# Tuning an antibody Fv against a bacterial 4VR domain

The starting design is an antibody Fv, made of heavy-chain and light-chain variable domains, aimed at a bacterial 4-vinyl reductase (4VR) domain-containing protein. All structures and effects here come from comparing computationally predicted complexes, and none is measured.

Target: MAQFQAYSQQVMVNGQTVLSVINGMGAFKETAGKILQRHGLPTPQPTAWYPQQAWLNAFREIAETIGARTLTQIGASIPRSAKFPPGINNVEKALESIDVAYHLNHRGGEIGHYSFVKSGPTQAAMTCRNPYPCEFDRGLIEAVANQFKCAGSVVRVQHDSTKPCRAKQGDSCTYVISW

Starting design: VH: QVQLVQSGAEVKKPGSSVKVSCKASGGNINDFVISWVRQAPGQGLEWMGWIIPINGVTNYAQKFQGRVIITADESSNTAYMELNSLKSEDTAVYYCAKSLPLDEGKIIWGVGLEFDIWGQGTMVTVSS VL: DIVLTQTPLSLPVSLGDQASISCRSSQSVVDSDGDSYLHWYLQKPGQSPKLLIYKVSNRASGVPDRFSGSGSGTDFTLKISRVEAEDLGVYFCSQLLSINRLTFGAGTKLELK

In silico complex, binder last:
Amino acid sequence: MAQFQAYSQQVMVNGQTVLSVINGMGAFKETAGKILQRHGLPTPQPTAWYPQQAWLNAFREIAETIGARTLTQIGASIPRSAKFPPGINNVEKALESIDVAYHLNHRGGEIGHYSFVKSGPTQAAMTCRNPYPCEFDRGLIEAVANQFKCAGSVVRVQHDSTKPCRAKQGDSCTYVISW
Amino acid sequence: QVQLVQSGAEVKKPGSSVKVSCKASGGNINDFVISWVRQAPGQGLEWMGWIIPINGVTNYAQKFQGRVIITADESSNTAYMELNSLKSEDTAVYYCAKSLPLDEGKIIWGVGLEFDIWGQGTMVTVSS
Amino acid sequence: DIVLTQTPLSLPVSLGDQASISCRSSQSVVDSDGDSYLHWYLQKPGQSPKLLIYKVSNRASGVPDRFSGSGSGTDFTLKISRVEAEDLGVYFCSQLLSINRLTFGAGTKLELK
């Protein structure tokens, strides 16, 4: 299973997800807009649904243009475009909620998972099995954790190189998280 | 137009189990959050739990944790609620209900549980 | 534990009266934008509940404008400006509390005097 390949051609993603990624691009917004247009997504509407594969094709071209560090920054921008529901008030609950959010913003078939496993009071692993790029997910995880951390604590997110990696023909990536 | 149609009334003995079905039409169940809510005769509404059918993730009210199993089957477009170790106080009408949590202009990060479509209800009577 | 308290439990009215139903939460529970996920339902005899108001003040599709919701924090109100016969039944509030969990109030029966 390759990065940027939808699990099923019937999978849809909402326009707000596309826009949130694009809005995280700063100076590259215009370039991203042209790439979206080439892939059949010229003006995403927040409440409309689009083929995930078209979005993944556009995202792949964007990613090839802007590089890994910018992908991390785009992932980190996603929580700013989110309304977190009542009761998410600490890092553990926020990280557990990522998979729920992932499923609520996609539909039409199998889409993979964000699997959270706590390993200590302030430590966990997140295994990301989905078609999105590794550095985007690292940025997402880091930003969600930072938003809900206690003052003075330090969030660390590290890609676990001892586990499969989506950029190296694996089906998933694993991130070790402390906070 | 989405509709939820539930299985028929059941009479059960204490200690047994019941499994109530909730079939969706006019939409794909994988696009919904399905909740189960019960109402004892003459009483109020009691939320039991929900499922996100696409990935099987469930959330149960603490009172029912360990006794309730909520599942979904994509091929039949149907959700199920199974309640085990039945007691007479489980006599109630059991409803399934749907929510669709797409939030305006923001990434959806949870469920809102505004139940816009309800099944017709299934009476479960537990008596010896 | 967070509790929703509805008052009154029974509200006798004459047709044409204004009616006001209260739902109080033991704690304020809001999303990251400060919004409460407090909803109102009407259950008529022998029927399933029907959604009237979602997120405090938004009328569901097809709900007449004589229904309005208001409130914030811990105190929420449903008002009916002029009660009609079709409005009789039991009104429930619900609130999303924590980690995608929910509770209902005990209900308020709107009935003729």
């Amino acid at each position: 299973m390759a990065q940027f390949q939808a699990y099923s051609q019937q999978v849809m993603v909402n326009g707000q997800t596309v826009l949130s990624v694009i809005n995280g691009m700063g100076a590259f917004k215009e370039t991203a807009g042209k790439i979206l247009q080439r892939h059949g997504l010229p003006t995403p509407q927040p409440t409309a649904w689009y083929p995930q594969q078209a979005w993944l094709n556009a995202f792949r071209e964007i990613a090839e243009t802007i590089g890994a560090r910018t992908l991390t920054q785009i992932g980190a921008s996603i929580p700013r475009s989110a309304k977190f529901p009542p009761g998410i008030n600490n890092v553990e609950k926020a990280l557990e909620s990522i998979d729920v959010a992932y499923h609520l913003n996609h539909r039409g078939g199998e889409i993979g998972h964000y699997s959270f496993v706590k390993s200590g009071p302030t430590q966990a692993a997140m295994t990301c099995r989905n078609p999105y790029p590794c550095e985007f997910d690292r940025g997402l995880i880091e930003a969600v954790a930072n938003q809900f951390k206690c003052a003075g604590s330090v969030v660390r997110v590290q890609h676990d190189s001892t586990k499969p990696c989506r950029a190296k023909q694996g089906d998933s990536c694993t991130y070790v998280i402390s906070w | 137009q989405v509709q939820l149609v539930q299985s028929g009334a059941e009479v059960k003995k204490p200690g047994s189990s019941v499994k109530v079905s909730c079939k969706a039409s006019g939409g794909n169940i994988n696009d919904f959050v399905i909740s189960w809510v019960r109402q004892a005769p003459g009483q109020g509404l009691e939320w039991m739990g929900w499922i996100i059918p696409i990935n099987g993730v469930t959330n149960y009210a603490q009172k029912f944790q360990g006794r309730v199993i909520i599942t979904a089957d994509e091929s039949s477009n149907t959700a199920y609620m199974e309640l085990n170790s039945l007691k007479s106080e489980d006599t109630a009408v059991y409803y399934c209900a749907k929510s669709l949590p797409l939030d305006e202009g923001k990434i959806i990060w949870g469920v809102g549980l505004e139940f816009d479509i309800w099944g017709q209800g299934t009476m479960v009577t537990v008596s010896s | 534990d967070i509790v929703l308290t509805q008052t009154p439990l029974s509200l006798p009215v004459s047709l044409g009266d204004q009616a006001s139903i209260s739902c109080r939460s033991s704690q304020s529970v809001v999303d990251s934008d400060g919004d409460s996920y407090l909803h109102w339902y009407l259950q008529k005899p022998g029927q399933s509940p029907k959604l009237l108001i979602y997120k405090v003040s938004n009328r569901a599709s097809g709900v007449p404008d004589r229904f309005s919701g208001s409130g914030s924090g811990t105190d929420f109100t449903l008002k009916i400006s002029r009660v009609e016969a079709e409005d009789l039944g039991v009104y429930f509030c619900s609130q999303l509390l924590s980690i995608n969990r929910l509770t209902f109030g005990a209900g308020t029966k709107l009935e003729l005097k």

Numbering runs sequentially along each chain, without an antibody numbering scheme. The heavy-chain CDR-H3 loop lies across the target's helices, with I107 against target S20, I78 and S81, I108 against target L104, and W109 among target F84, I98 and A101. CDR-H2 reaches target H103. The light-chain CDR-L1 loop meets the target loop from K83 to P86, where light-chain D31, D33 and D35 form salt bridges with target K83.

Each candidate is built on the reference, the best design so far, and compared with it.

## Heavy-chain I to V at position 54

As a variant of the starting design, the V54 candidate is predicted to be a stronger binder. In CDR-H2, isoleucine packs against target G109, whereas valine rests against target R107. The shorter side chain may fit this target loop more comfortably. This candidate becomes the reference.

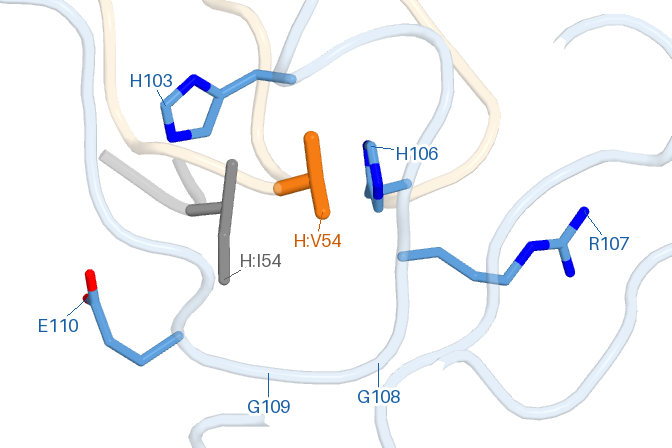
Heavy-chain I to V at position 54, with the old side chain in gray, the new one in orange and target residues, including R107 and G109, in blue. Throughout, dashed lines are the polar contacts of just the one model drawn; the text counts only contacts that most of the models share.

## Heavy-chain E to D at position 104 and G to F at 110; light-chain Y to H at 37 and L to P at 97

For the binder in complex with the target, these substitutions together bring a large predicted gain in affinity. Heavy-chain G110 only grazes the target, but phenylalanine lies across target K83, F84, P85 and P86, a surface well suited to an aromatic ring. Heavy-chain D104 keeps the salt bridge to target K83, and light-chain H37 keeps the packing against target P86. Light-chain P97 makes a backbone hydrogen bond with target G87, which leucine hardly reaches.

This comparison cannot divide the credit. All four substitutions are carried forward.

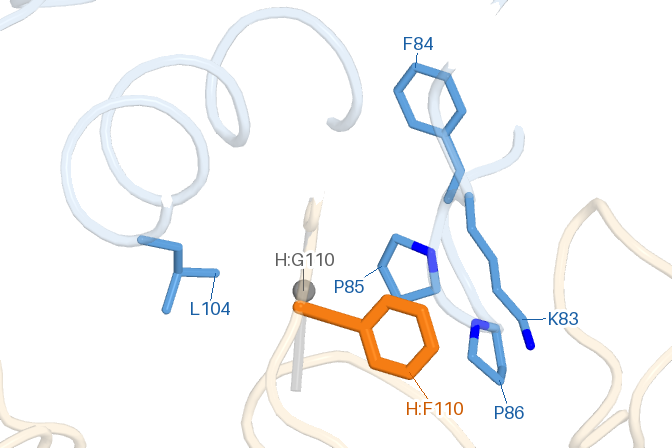
Heavy-chain G to F at position 110, beside target K83, F84, P85 and P86.

## Light-chain S to N at position 32

Versus the reference, the N32 candidate is predicted to bind far worse. Serine packs against target F84 and hydrogen-bonds to its backbone. Asparagine keeps these interactions and also reaches target A82 and K83, so the contacts do not explain the loss. The larger side chain may be harder to accommodate, and serine stays.

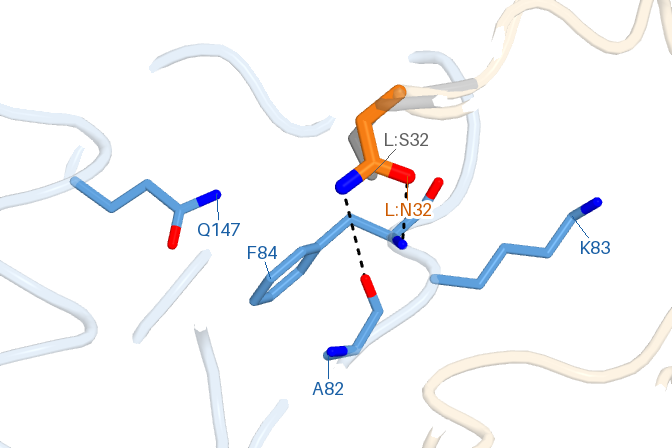
Light-chain S to N at position 32, near target A82, K83 and F84.

## Heavy-chain K to L at position 106 and V to I at 111; light-chain D to E at 31 and 35

With this set, predicted binding goes down sharply. In the reference, both light-chain aspartates pair with target K83, heavy-chain K106 lies along target S81 to K83, and heavy-chain V111 brushes target L104. The candidate cannot be placed reliably on the target, so its contacts are unknown and no single substitution can be blamed. The set is dropped.

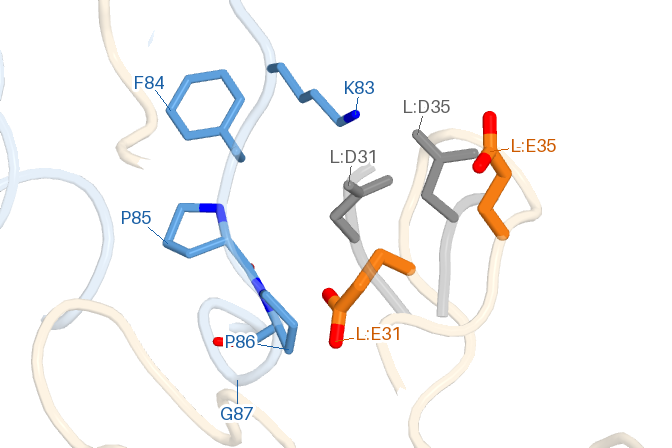
Light-chain D to E at positions 31 and 35, laid onto the reference's pose near target K83 to G87.

## Light-chain D to T at position 31

The T31 candidate is expected to be a much weaker binder than the reference. Threonine still packs against target K83, P85 and P86, but being neutral it cannot keep the salt bridge to K83. This suggests that packing alone is not enough here, and aspartate is retained.

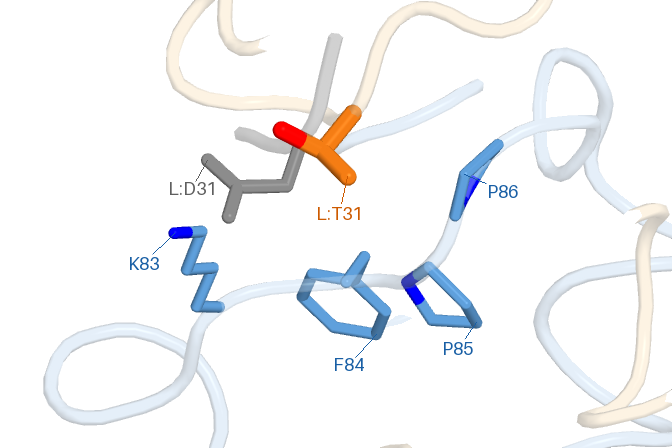
Light-chain D to T at position 31, beside target K83, P85 and P86.

## Light-chain D to Y at position 35

Tyrosine here is a strongly affinity-reducing change in the modelled complex. Aspartate packs against target K83 and forms a salt bridge with it, while tyrosine makes only glancing contact. Losing that charge pairing is the likely cause, so the reference stands.

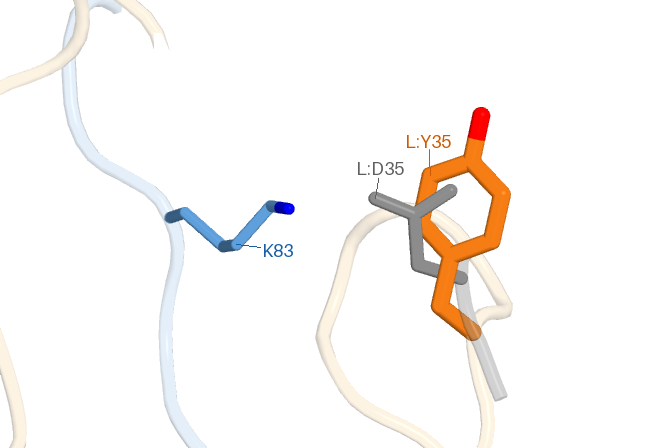
Light-chain D to Y at position 35, next to target K83.

## Heavy-chain F to V at position 110

Against the reference, the V110 candidate is predicted to bind much worse. Phenylalanine spans target K83 to P86, but valine reaches only P85. Heavy-chain N55 also loses hydrogen bonds to the backbone of target H103 and H106. This single substitution supports the idea that the ring contributed to the earlier gain, and F110 stays.

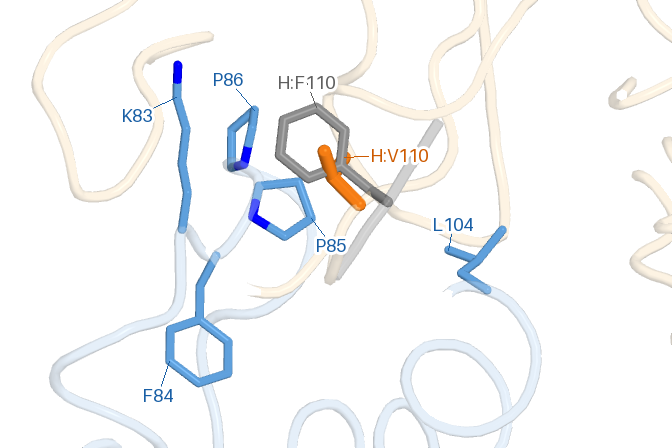
Heavy-chain F to V at position 110, against the target loop from K83 to P86.

## Heavy-chain I to Y at position 52

With tyrosine at this CDR-H2 position, predicted binding goes up. Isoleucine packs against target L104, whereas tyrosine only skims target W49 and L104, so its own contacts do not explain the gain.

Its neighbors offer a clue. Heavy-chain W50 now packs against target L104, heavy-chain V54 meets target W49, and heavy-chain N55 adds a hydrogen bond to the backbone of target L104. Tyrosine may help by reseating the loop. This candidate becomes the reference.

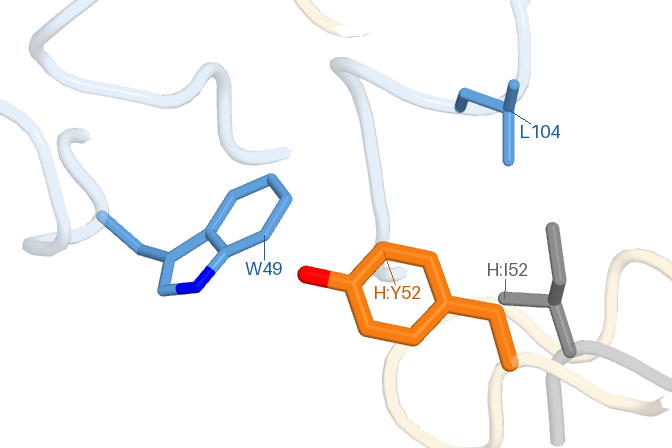
Heavy-chain I to Y at position 52, near target W49 and L104.

## Heavy-chain N to K at position 30, L to Y at 102, I to D at 108 and F to L at 110

This combination is predicted to be a far weaker binder than the reference. Heavy-chain K30 brings positive charge near target R107, where asparagine has no stable contact. Heavy-chain D108 keeps isoleucine's contacts but sets a charge against hydrophobic target L104. Heavy-chain L110 loses the ring's packing against target F84 and P86, while position 102 has no lasting contact with either side chain. Several causes are plausible, and none of the substitutions is kept.

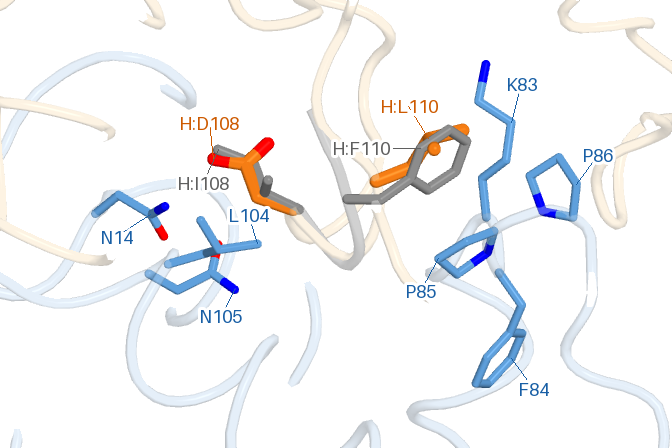
Heavy-chain F to L at position 110 and I to D at 108, with target K83 to P86, L104 and N105.

## Heavy-chain D to I at position 103 and V to P at 111; light-chain S to L at 32 and S to T at 98

Together, these substitutions greatly reduce computed affinity. Light-chain L32 packs against target F84 and F148 but loses serine's hydrogen bonds to the F84 backbone. Light-chain T98 gains packing against target G87. Heavy-chain position 103 remains marginal near target T47, and heavy-chain P111 gives up a faint contact with target L104. The lost hydrogen bonds are one possible cause, though not an isolated one. The reference is unchanged.

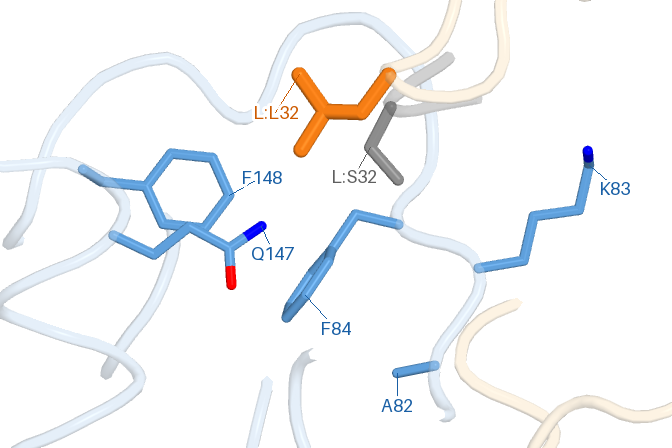
Light-chain S to L at position 32, near target F84 and F148.

## Heavy-chain N to L at position 55

Versus the reference, the L55 candidate is expected to bind far worse. Asparagine hydrogen-bonds to the backbone of target H103, L104 and H106. Leucine is similar in size and packs against target W49, L104 and R107, but its side chain cannot form those bonds. This stretch of backbone appears to need a polar partner, so asparagine stays.

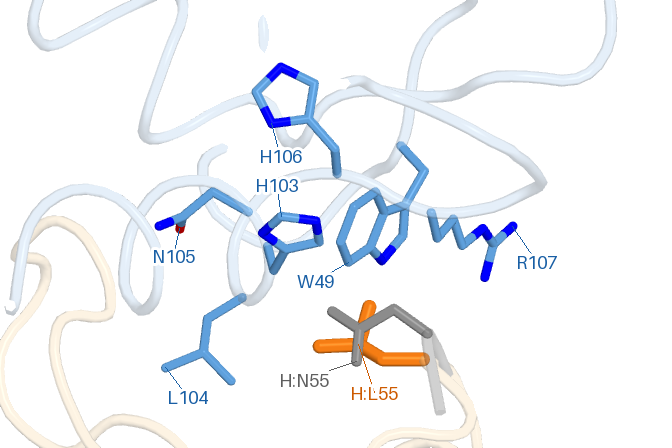
Heavy-chain N to L at position 55, beside target W49 and H103 to R107.

## Light-chain D to R at position 31

With arginine here, predicted binding falls steeply. Aspartate's salt bridge to target K83 and its packing against target P85 and P86 disappear, and arginine lies against target F148 instead. As with threonine, losing the negative charge probably matters, and arginine may also be repelled by the lysine. The substitution is not kept.

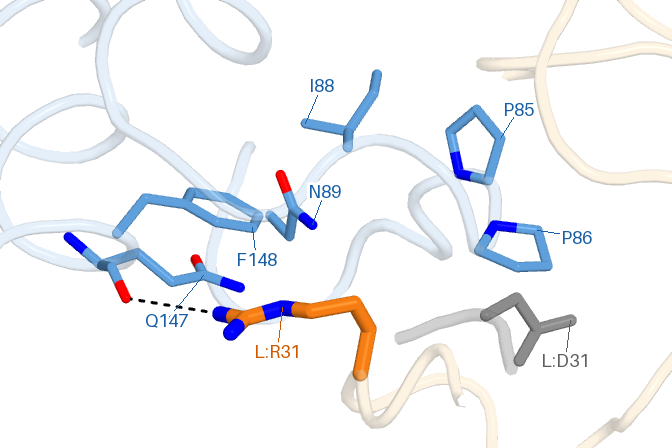
Light-chain D to R at position 31, with the old binder laid onto the new pose near target P85, P86 and F148.

## Heavy-chain K to E at position 106

The E106 candidate is predicted to be about as effective a binder as the reference. Lysine packs along target S81, A82 and K83, while glutamate only brushes target Q16, S81 and K83. The position seems to tolerate charge reversal, and this added acid forms no salt bridge with K83. The reference keeps lysine.

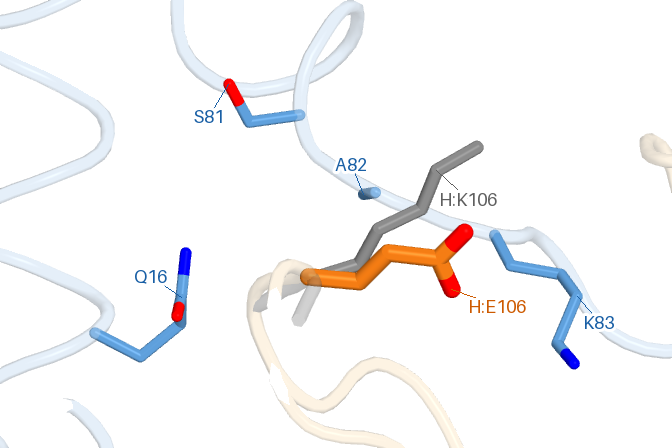
Heavy-chain K to E at position 106, near target Q16 and S81 to K83.

## Heavy-chain D to Y at position 104 and G to S at 105; light-chain S to I at 32 and D to Y at 33

In the modelled complex, this set is strongly affinity-reducing. Heavy-chain Y104 trades the salt bridge to target K83 for packing against target N14, P46 and T47. Heavy-chain S105 loses glycine's backbone hydrogen bond to target Q16. Light-chain I32 packs against target F84, Q147 and F148 but loses serine's hydrogen bonds, while light-chain Y33 gains bonds to the backbone of target A82 and F84. The new contacts apparently fail to offset the losses, and the set is dropped.

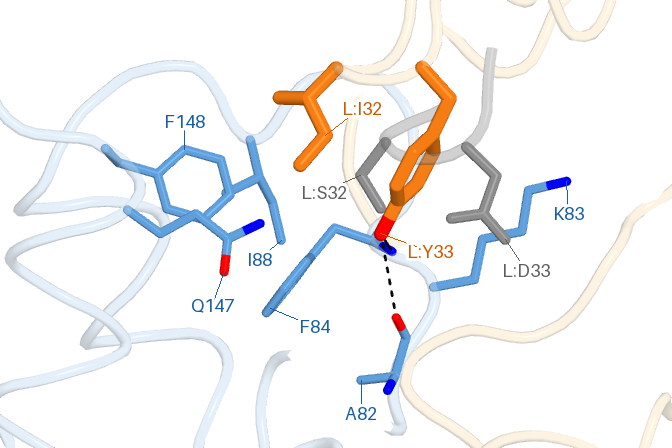
Light-chain S to I at position 32 and D to Y at 33, near target A82 to F84, Q147 and F148.

## The resulting design

The best design is the reference established by heavy-chain I to Y at position 52. It also carries heavy-chain V54, D104 and F110 and light-chain H37 and P97. It is predicted to bind far better than the starting design, and its interface is modelled with confidence.

Final design: VH: QVQLVQSGAEVKKPGSSVKVSCKASGGNINDFVISWVRQAPGQGLEWMGWIYPVNGVTNYAQKFQGRVIITADESSNTAYMELNSLKSEDTAVYYCAKSLPLDDGKIIWFVGLEFDIWGQGTMVTVSS VL: DIVLTQTPLSLPVSLGDQASISCRSSQSVVDSDGDSHLHWYLQKPGQSPKLLIYKVSNRASGVPDRFSGSGSGTDFTLKISRVEAEDLGVYFCSQLPSINRLTFGAGTKLELK

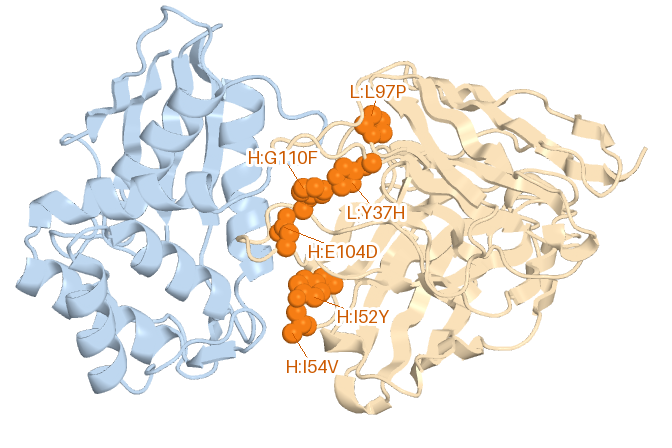
The whole final complex, with the target in pale blue, the binder in pale orange and side chains that differ from the start as orange spheres.

## What this target wants from a binder

The predictions favor acidic side chains around target K83, especially aspartates at light-chain 31 and 35. Heavy-chain D104 adds to this pairing, though it is never tested alone. They also favor an aromatic ring at heavy-chain 110 across target K83 to P86, and a small polar serine at light-chain 32 against the target F84 backbone.

In CDR-H2, the predictions favor asparagine at heavy-chain 55 for the target backbone from H103 to H106, flanked by tyrosine at 52 and valine at 54. Heavy-chain I107, I108 and W109 supply hydrophobic packing against the target's helices, although their individual contributions are not isolated. Heavy-chain 106 accepts either lysine or glutamate.

The predictions argue against removing the charge at light-chain 31 or 35, enlarging light-chain 32, shrinking heavy-chain 110, or trading the hydrogen bonds of heavy-chain 55 for hydrophobic packing.